# Substitutions in a minibinder against a cyanovirin-N domain protein

The target is a cyanovirin-N domain-containing protein from leotiomyceta.

Target sequence: MHFATTLFAAVLALLPSVQAEIPSGNWMQLDCYVGYVYKDGQLLDTNHNLHYDWQLTAQACNNNYASSVAKYSIGRGRCIAYTSDGLNGADWWENCKKQAQNGWYDVDRITGDVVINGSPYKAYDAEGRGY

Starting binder sequence: MKSNKYEVKVGKYTVIVDLDDKDKERPEPYIGPFIGYKMRKSGDLNQLVKDLITLYLYDNEGLTYKEADKLVEESVKNKKITVKRLED

In silico complex, binder last:
Amino acid sequence: MHFATTLFAAVLALLPSVQAEIPSGNWMQLDCYVGYVYKDGQLLDTNHNLHYDWQLTAQACNNNYASSVAKYSIGRGRCIAYTSDGLNGADWWENCKKQAQNGWYDVDRITGDVVINGSPYKAYDAEGRGY
Amino acid sequence: MKSNKYEVKVGKYTVIVDLDDKDKERPEPYIGPFIGYKMRKSGDLNQLVKDLITLYLYDNEGLTYKEADKLVEESVKNKKITVKRLED
């Protein structure tokens, strides 16, 4: 939900930074978006536009909440709250950013198992979203 | 006829899992590893299939996600779940 007014020349220097909005409030479903993904010091993704990453989402979910609180659903591709109050959106935003900075791994899409096969992926940009 | 639809009986519920169905509420870029998955063996209850059954119960049968997850996990553990591939 960021809007860039598409950057016009000098006008951009006068606008607030185009940043994704932290999802205020509580959400029942949440996911992570990333840009500039790298591994082993090599940039794998030069697209600075943020895109959904299900493997980061799964690990941000499962590493930050007990299974009684929230669980990543392979079928939905989102972290799903167990509680009727949902999960705090600002906390989730930080979960995505910290996980992307610390690194994440491939996940087997059939079993949900983390597959450690060398160095982790990392990303320069990340954000969390709620639904 | 070939279909990628499965009838799952779990507890008192009958669930239809369509492994080719698109999740219309999922924003673009979610169309990836989940669309087009085909269950290689009838009755394969891997985590993906369990999650889809759980979601159906959550979305359609009035269970909370916690209730649905518990029912599916217990039914699988106790081998009280059946899966049948549907023909077109």
């Amino acid at each position: 939900m960021h809007f860039a007014t598409t950057l016009f020349a000098a006008v951009l220097a006068l606008l607030p930074s185009v940043q994704a909005e932290i999802p205020s409030g509580n959400w029942m479903q949440l996911d992570c978006y990333v840009g500039y993904v790298y591994k082993d010091g090599q940039l794998l993704d030069t697209n600075h536009n943020l895109h959904y990453d299900w493997q980061l989402t799964a690990q941000a979910c499962n590493n930050n909440y007990a299974s009684s609180v929230a669980k990543y659903s392979i079928g939905r591709g989102r972290c799903i709250a167990y509680t009727s109050d949902g999960l705090n959106g600002a906390d989730w935003w930080e979960n995505c950013k910290k996980q992307a900075q610390n690194g994440w791994y491939d996940v087997d899409r059939i079993t949900g198992d983390v597959v450690i096969n060398g160095s982790p992926y990392k990303a320069y940009d990340a954000e969390g979203r709620g639904y | 006829m070939k279909s990628n639809k499965y009838e799952v009986k779990v507890g008192k519920y009958t669930v239809i899992v369509d492994l080719d169905d698109k999740d219309k509420e999922r924003p673009e870029p979610y169309i990836g590893p989940f669309i087009g998955y085909k269950m290689r063996k009838s009755g394969d209850l891997n985590q993906l299939v369990k999650d889809l059954i759980t979601l159906y119960l959550y979305d359609n049968e009035g269970l909370t996600y916690k209730e649905a997850d518990k029912l599916v996990e217990e039914s699988v553990k106790n081998k009280k779940i059946t899966v049948k591939r549907l023909e077109d």

Nothing here was measured: all structures and effects on binding are computed predictions.

## The binder's helix 2 and long loop

Q: Binder Tyr37 rests against target Ile110, Leu52 against target Gly75, and Asp69 bonds to target Lys71 and Tyr82. What happens to predicted binding with Y37E+L52M+D69F?

A: It gets much weaker, and no reliable complex emerges. Phenylalanine cannot replace Asp69's salt bridge or hydrogen bond, though any of the substitutions could be responsible.

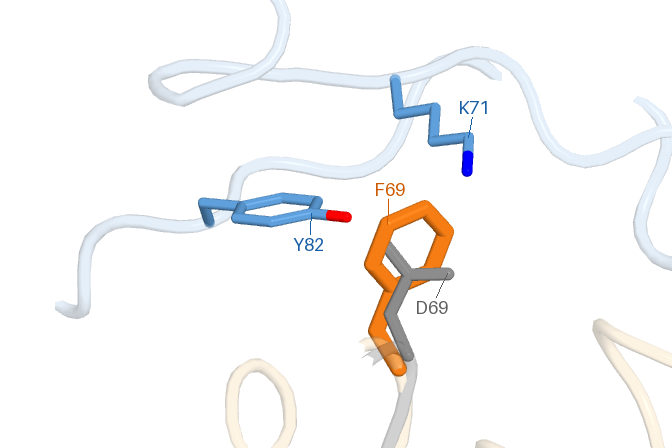
D69F overlaid on the earlier pose near target Lys71 and Tyr82, with the old side chain gray, the new orange and target residues blue. The close-ups each come from a single predicted structure, whose polar contacts are dashed; the text counts only contacts that most of the models share.

Q: Binder loop residue Asp23 only grazes target Arg76. How does D23N alter modelled recognition of the target?

A: Recognition improves greatly, and this becomes the best design so far. Asn23 is just as peripheral, so its contacts do not explain the gain.

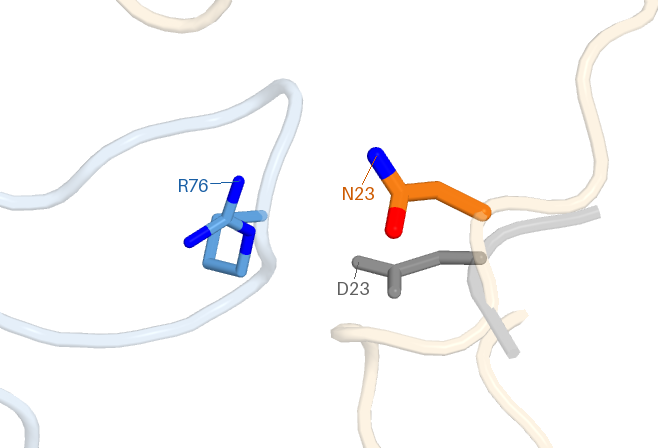
D23N beside target Arg76.

Q: Binder Glu25 touches target Arg76 and Arg78, Tyr65 lies against target Ile80 and Tyr82, and Lys66 also meets that tyrosine. With E25W+Y65V+K66L, is predicted binding tightened or loosened?

A: Greatly loosened, with no dependable pose. Valine may be too small to cover what Tyr65 did, and tryptophan removes an acid beside the target's arginines.

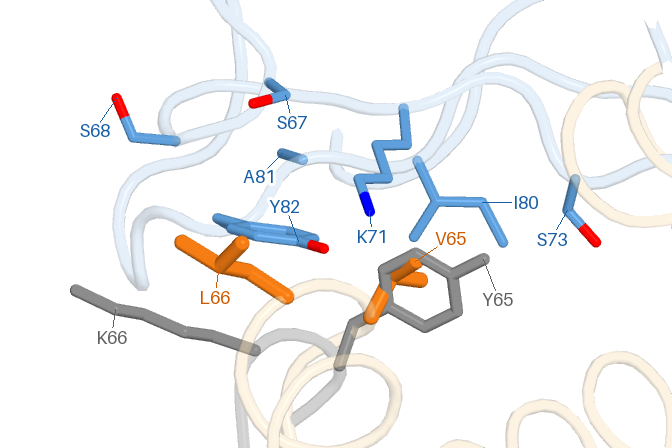
Y65V and K66L on the earlier pose, near target Ile80 and Tyr82.

Q: Binder Phe34 touches target Gly75, while Ile31 and Lys70 have no lasting target contact. True or false: relative to the best design so far, I31E+F34E+K70E is predicted to favor binding.

A: True, and all three are carried forward. None of the glutamates holds a stable contact. Their negative charge may suit a target face bearing lysine and arginines, but that is only an inference.

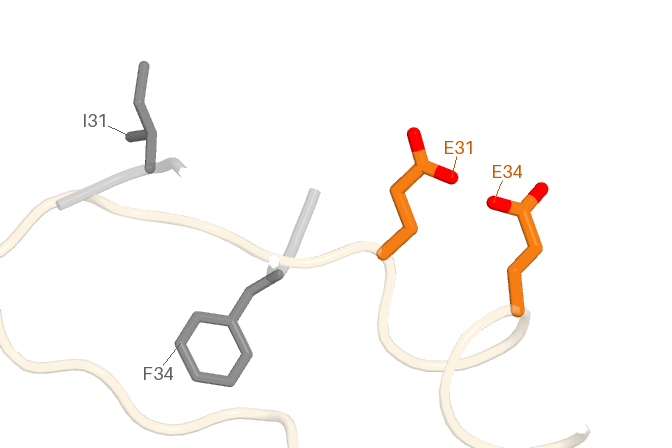
F34E and I31E, with the old binder laid onto the new pose and no target residue close enough to draw.

## Helix 1 and its neighbours

Q: Binder Glu28 forms a salt bridge with target Arg109, Asn46 touches target Ile110, and Asp51 hydrogen-bonds to target Ser73 and the Ile74 and Gly75 backbone. How does E28D+N46D+D51Q alter the computed interaction?

A: It is diminished, and the pose shifts. Gln51 keeps the backbone bonds but loses target Ser73, Asp46 disengages, and the shorter Asp28 gives up its salt bridge. Those losses presumably outweigh a new bridge from binder Glu25 to target Arg76.

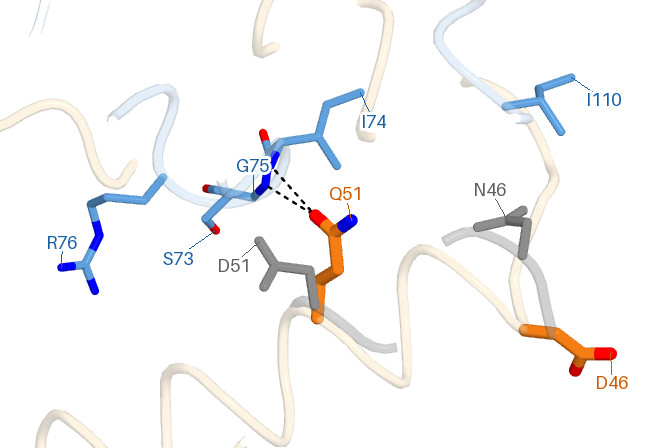
D51Q and N46D near target Ser73, Ile74, Gly75 and Ile110.

Q: Binder loop residue Ile35 leans on target Ile110. Is I35L likely to make the binder stickier?

A: No, predicted binding is about the same, and Ile35 stays. Leucine makes no persistent contact, suggesting that this touch contributes little in the current pose.

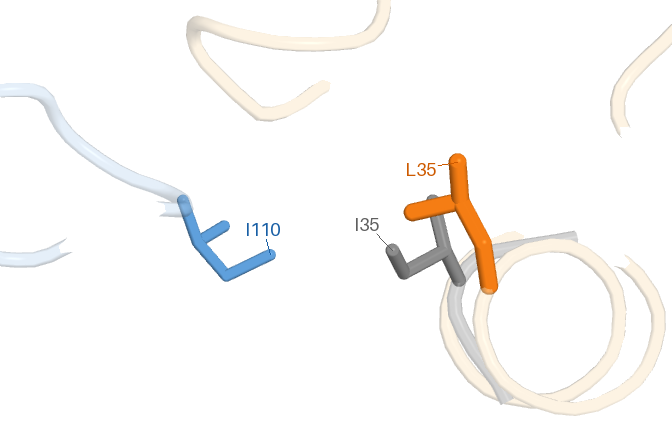
I35L beside target Ile110.

Q: Binder Gln47 meets target Ile110 and Thr111, Leu55 covers target Gly75 and Arg76, and Lys66 touches target Tyr82. What happens to modelled binding with Q47N+L55N+K66W?

A: It weakens sharply, and the binder cannot be reliably placed. Asparagine may be a poor, polar substitute for leucine's packing, although the other substitutions could also matter.

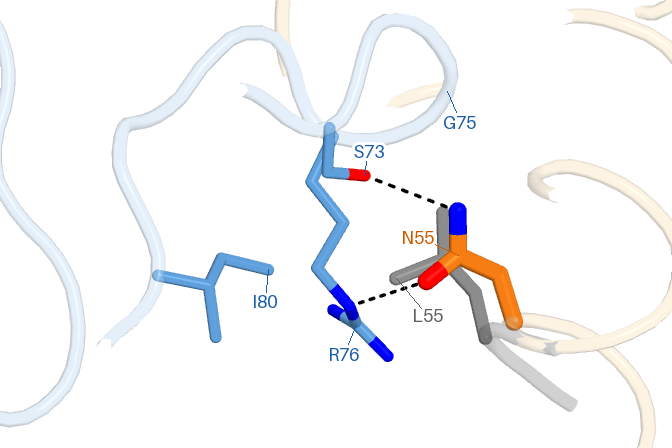
L55N near target Gly75 and Arg76.

Q: Binder Arg26 now rests on target Tyr52, with Leu55 and Lys66 placed as before. How does R26Q+L55E+K66W alter predicted recognition?

A: Recognition worsens greatly, leaving no trustworthy pose. Glutamate might seem a natural partner for target Arg76, but burying a charge against target Gly75 could be costly. K66W recurs too, so the blame cannot be assigned.

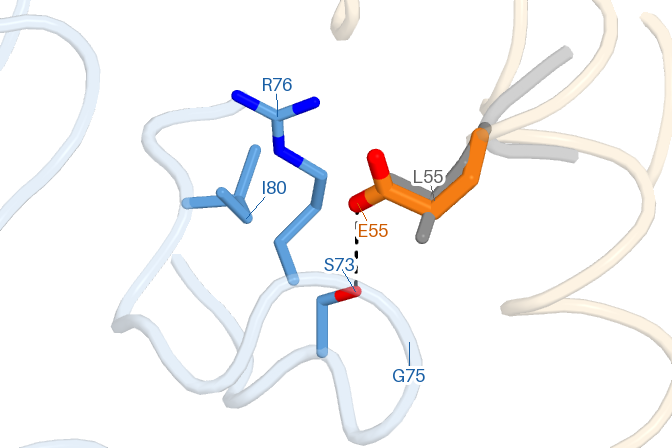
L55E near target Ser73, Gly75 and Arg76.

Q: Binder Glu28 pairs with target Arg109, Leu55 covers target Gly75 and Arg76, and Tyr58 contacts target Ile80. With E28A+L55F+Y58I, is computed binding tightened or loosened?

A: Much loosened, with no settled arrangement. Alanine cannot form the salt bridge, and exchanging aromatic and aliphatic shapes along helix 1 may spoil the fit.

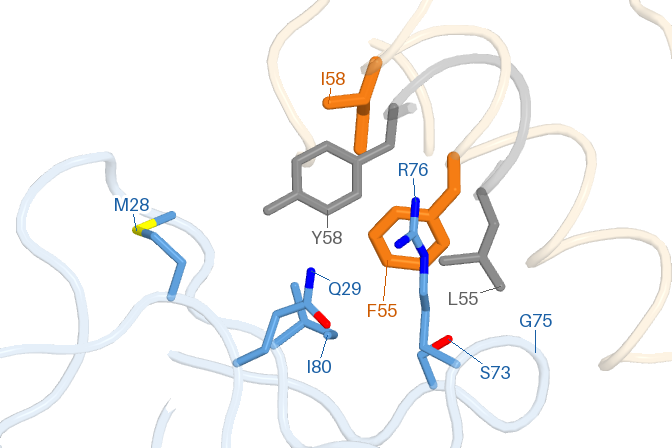
L55F and Y58I near target Gly75, Arg76 and Ile80.

## The long loop and helix 1 together

Q: Binder Asn23 has no regular contact, Pro29's backbone bonds to target Arg109, and Ile35 touches target Ile110. True or false: N23D+P29G+I35L is predicted to favor binding over the best design so far.

A: True, and this variant takes over, restoring the original Asp23. The pose shifts: Gly29 makes no lasting contact, but Leu35 nestles against target Ile74, Arg109 and Ile110. Binder Glu25, Pro27 and Tyr30 gain contacts with target Arg76, Arg78 and Tyr52, respectively. Since I35L alone changed little, glycine's flexibility may let the loop resettle, though no variant isolates that effect.

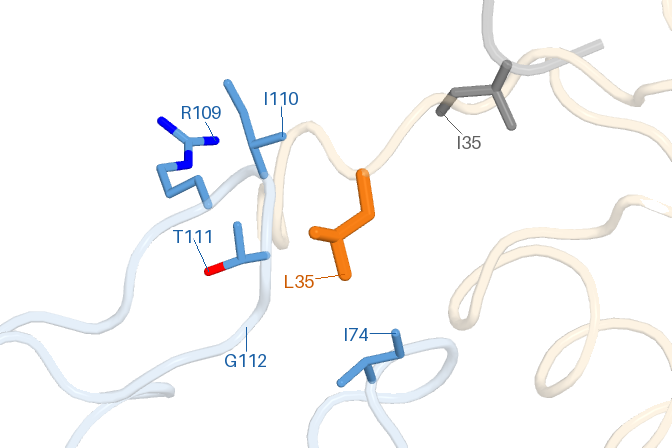
I35L near target Ile74, Arg109 and Ile110, with the old binder laid onto the new pose.

Q: Binder Leu55 still lies over target Gly75 and Arg76. How does L55H alter the predicted interaction?

A: It is greatly diminished. His55 hydrogen-bonds to target Ser73 and touches Arg76 and Ile80, but leaves Gly75. Despite gains elsewhere, binder Tyr30 loses its contact with target Trp54 and its hydrogen bonds to Tyr72 and Ile74. Leucine's fit seems to support the neighbouring loop as well.

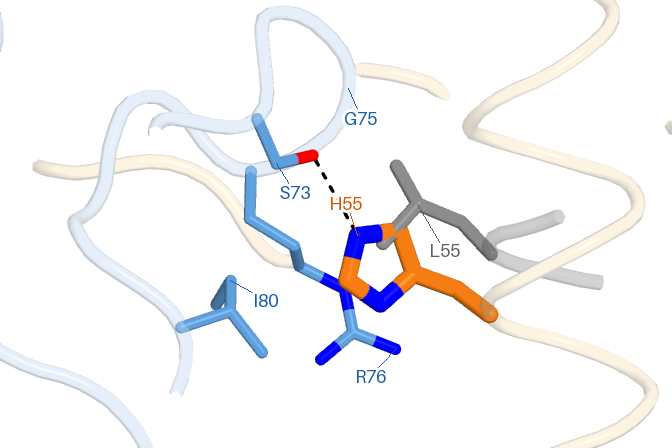
L55H among target Ser73, Gly75, Arg76 and Ile80.

Q: Binder Leu35 meets target Ile74, Arg109 and Ile110; Leu55 meets target Gly75 and Arg76; Tyr65 meets target Ile80 and Tyr82. Is L35V+L55M+Y65Q likely to make the binder stickier?

A: No, it is predicted to be far less sticky. Met55 keeps leucine's partners, but Val35 merely brushes target Arg109 and Gln65 loses target Tyr82. Binder Tyr30 again loses its bond to target Tyr72. Reduced nonpolar coverage probably outweighs a new salt bridge between binder Asp51 and target Lys71.

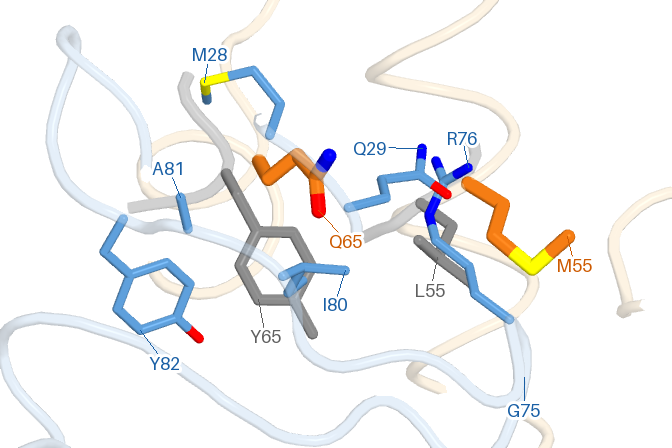
Y65Q and L55M near target Gly75, Arg76, Ile80 and Tyr82.

Q: Binder Pro27 sits against target Tyr52 and Arg78, Leu48 against target Ile74, and Lys66 touches target Tyr82, with a hydrogen bond between their backbones. What happens to predicted binding with P27L+L48M+K66L?

A: It gets far weaker, and the complex becomes uncertain. All the replacements are hydrophobic, but losing proline's rigidity may unsettle the loop.

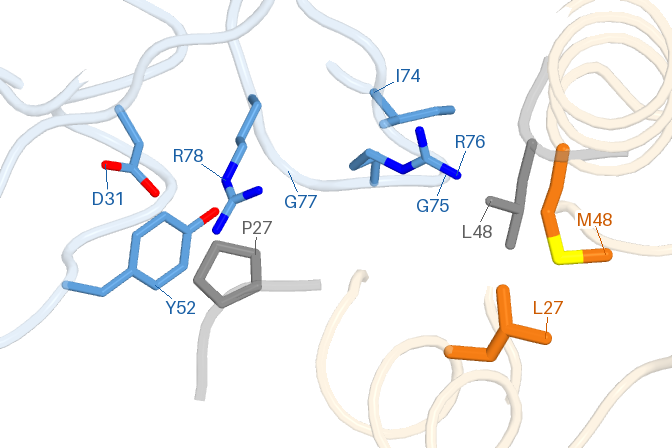
P27L and L48M on the earlier pose, near target Tyr52, Ile74 and Arg78.

Q: Binder Glu25 touches target Arg76, Asp59 forms a salt bridge with it, and Gln47 skims target Ile74. How does E25M+Q47R+D59H alter modelled recognition?

A: Recognition is far worse, with no credible pose. Removing acids around target Arg76 while adding a positive charge plausibly works against this basic surface.

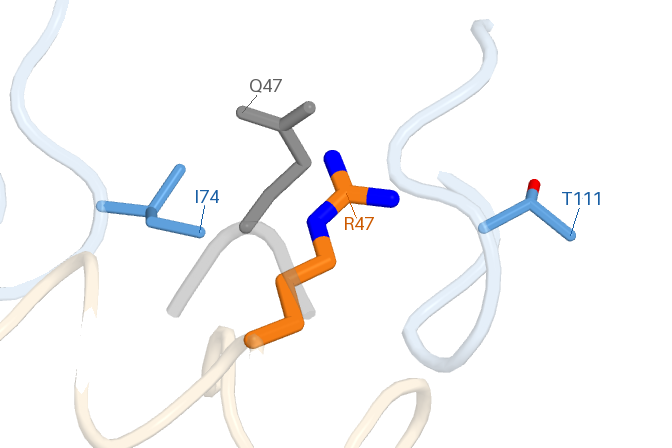
Q47R on the earlier pose, near target Ile74 and Thr111.

## Aromatic contacts across the interface

Q: Binder Glu34 hardly reaches target Arg109, Tyr65 covers target Ile80 and Tyr82, and Lys66 adjoins that tyrosine. With E34Y+Y65V+K66E, is predicted binding tightened or loosened?

A: Loosened substantially, with no convincing placement. Y65V again belongs to a much weaker variant, consistent with a need for the ring, though position 66 changes both times.

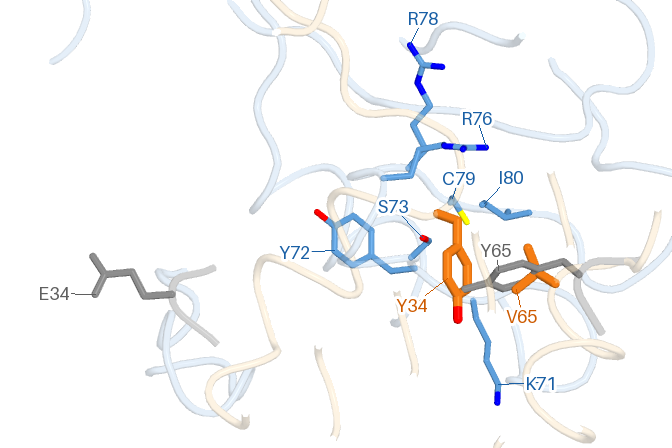
Y65V and E34Y on the earlier pose, with target Lys71, Arg76 and Ile80 among the residues drawn.

Q: Binder Val17, in a strand, makes no sustained target contact; Pro33 touches target Trp54 and Arg109, and Tyr58 touches target Ile80. True or false: V17I+P33K+Y58F is predicted to favor binding over the best design so far.

A: False; it is expected to disfavor binding. Phe58 retains target Ile80 and Ile17 stays uninvolved, but Lys33 disengages. The pose shifts, and binder Glu25, Pro27 and Tyr30 lose contacts while Glu28 gains target Trp54. The missing proline is the likeliest cause.

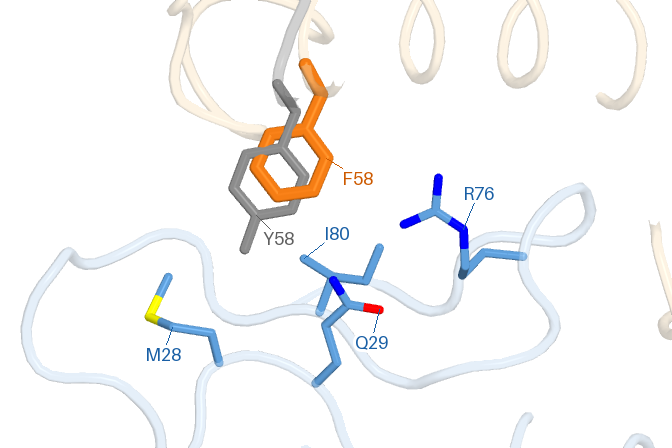
Y58F near target Met28, Gln29, Arg76 and Ile80.

Q: Binder Asp51 bonds to target Ser73, Ile74 and Gly75; Tyr65 lies on target Ile80 and Tyr82; Glu70 grazes that tyrosine. How does D51A+Y65F+E70I alter the computed interaction?

A: It is severely diminished, with no reliable docking. Phenylalanine preserves a ring, whereas alanine cannot supply side-chain hydrogen bonds, making D51A the leading suspect.

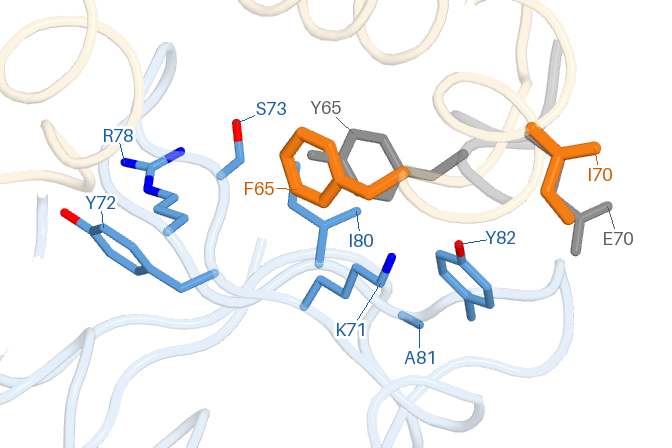
Y65F and E70I on the earlier pose, near target Lys71, Ile80 and Tyr82.

Q: Binder Leu35 contacts target Ile74, Arg109 and Ile110, Tyr58 contacts target Ile80, and Asp59 pairs with target Arg76. Is L35V+Y58R+D59Y likely to make the binder stickier?

A: No, it is predicted to be much less sticky, and its position is unresolved. Tyr59 cannot form the salt bridge, Arg58 may repel target Arg76, and valine may again fall short.

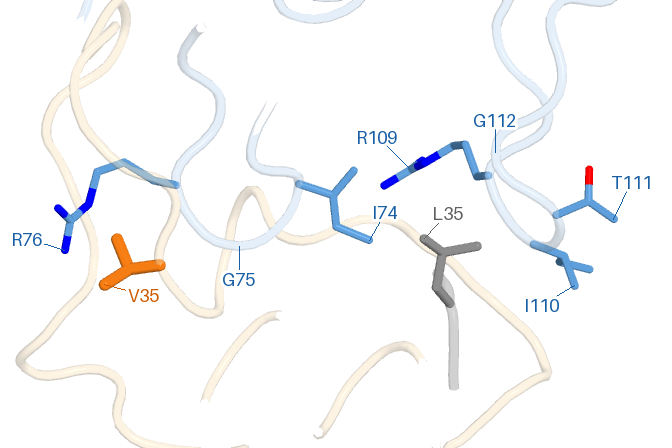
L35V on the earlier pose, near target Ile74, Arg109 and Ile110.

Q: Binder Pro27 touches target Tyr52 and Arg78, and Lys66 meets target Tyr82. Binder Tyr30 nestles among target Tyr52, Trp54, Ile74 and Gly77, hydrogen-bonding to Tyr72 and the Ile74 backbone. What happens to predicted binding with P27I+Y30F+K66T?

A: It gets much weaker, and no secure pose is found. Phenylalanine lacks the hydroxyl that probably anchors Tyr30, though losing Pro27 or Lys66 may contribute.

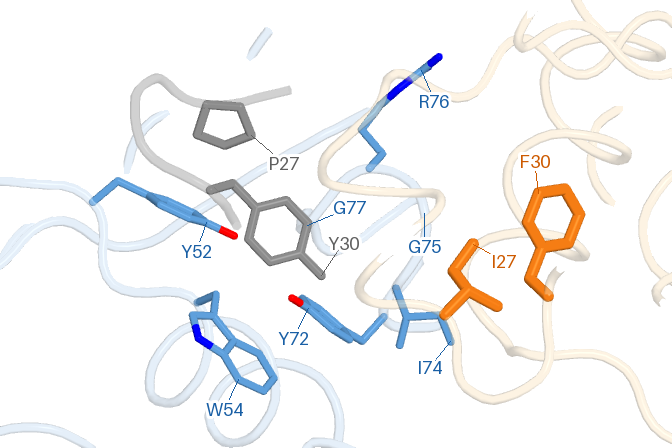
Y30F and P27I on the earlier pose, near target Tyr52, Trp54, Tyr72 and Ile74.

## What the target wants

The best design overall carries P29G+I31E+F34E+I35L+K70E. Its interface is confidently modelled, and it is predicted to bind far better than the start.

Final binder sequence: MKSNKYEVKVGKYTVIVDLDDKDKERPEGYEGPELGYKMRKSGDLNQLVKDLITLYLYDNEGLTYKEADELVEESVKNKKITVKRLED

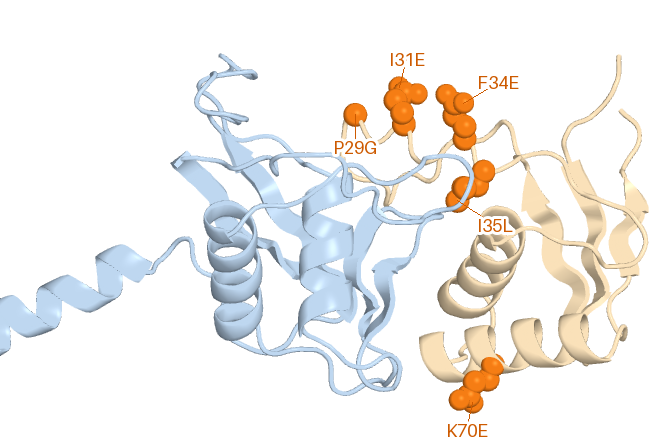
The final complex, with the target pale blue, the binder pale orange and side chains that differ from the start as orange spheres.

The predictions favor a binder that surrounds the target's Ile74–Arg76 loop. On helix 1, that means leucines at 48 and 55 for packing, Asp51 for hydrogen bonds, and Asp59 to pair with target Arg76. Binder Tyr58 and Tyr65 lay rings against target Ile80, while Asp69 engages target Lys71 and Tyr82, with Lys66 alongside.

In the binder's long loop, they favor Tyr30 with its hydroxyl, prolines at 27 and 33 against target Tyr52 and Trp54, and Leu35, accompanied by Gly29, reaching target Ile74 and Ile110. Glutamates suit the peripheral positions 31, 34 and 70, at least together.

The predictions argue against replacing Leu55, shrinking the nonpolar contacts, or removing the acids that face the target's basic residues. Only Leu55 among these is tested alone, so the rest is inferred from combined substitutions.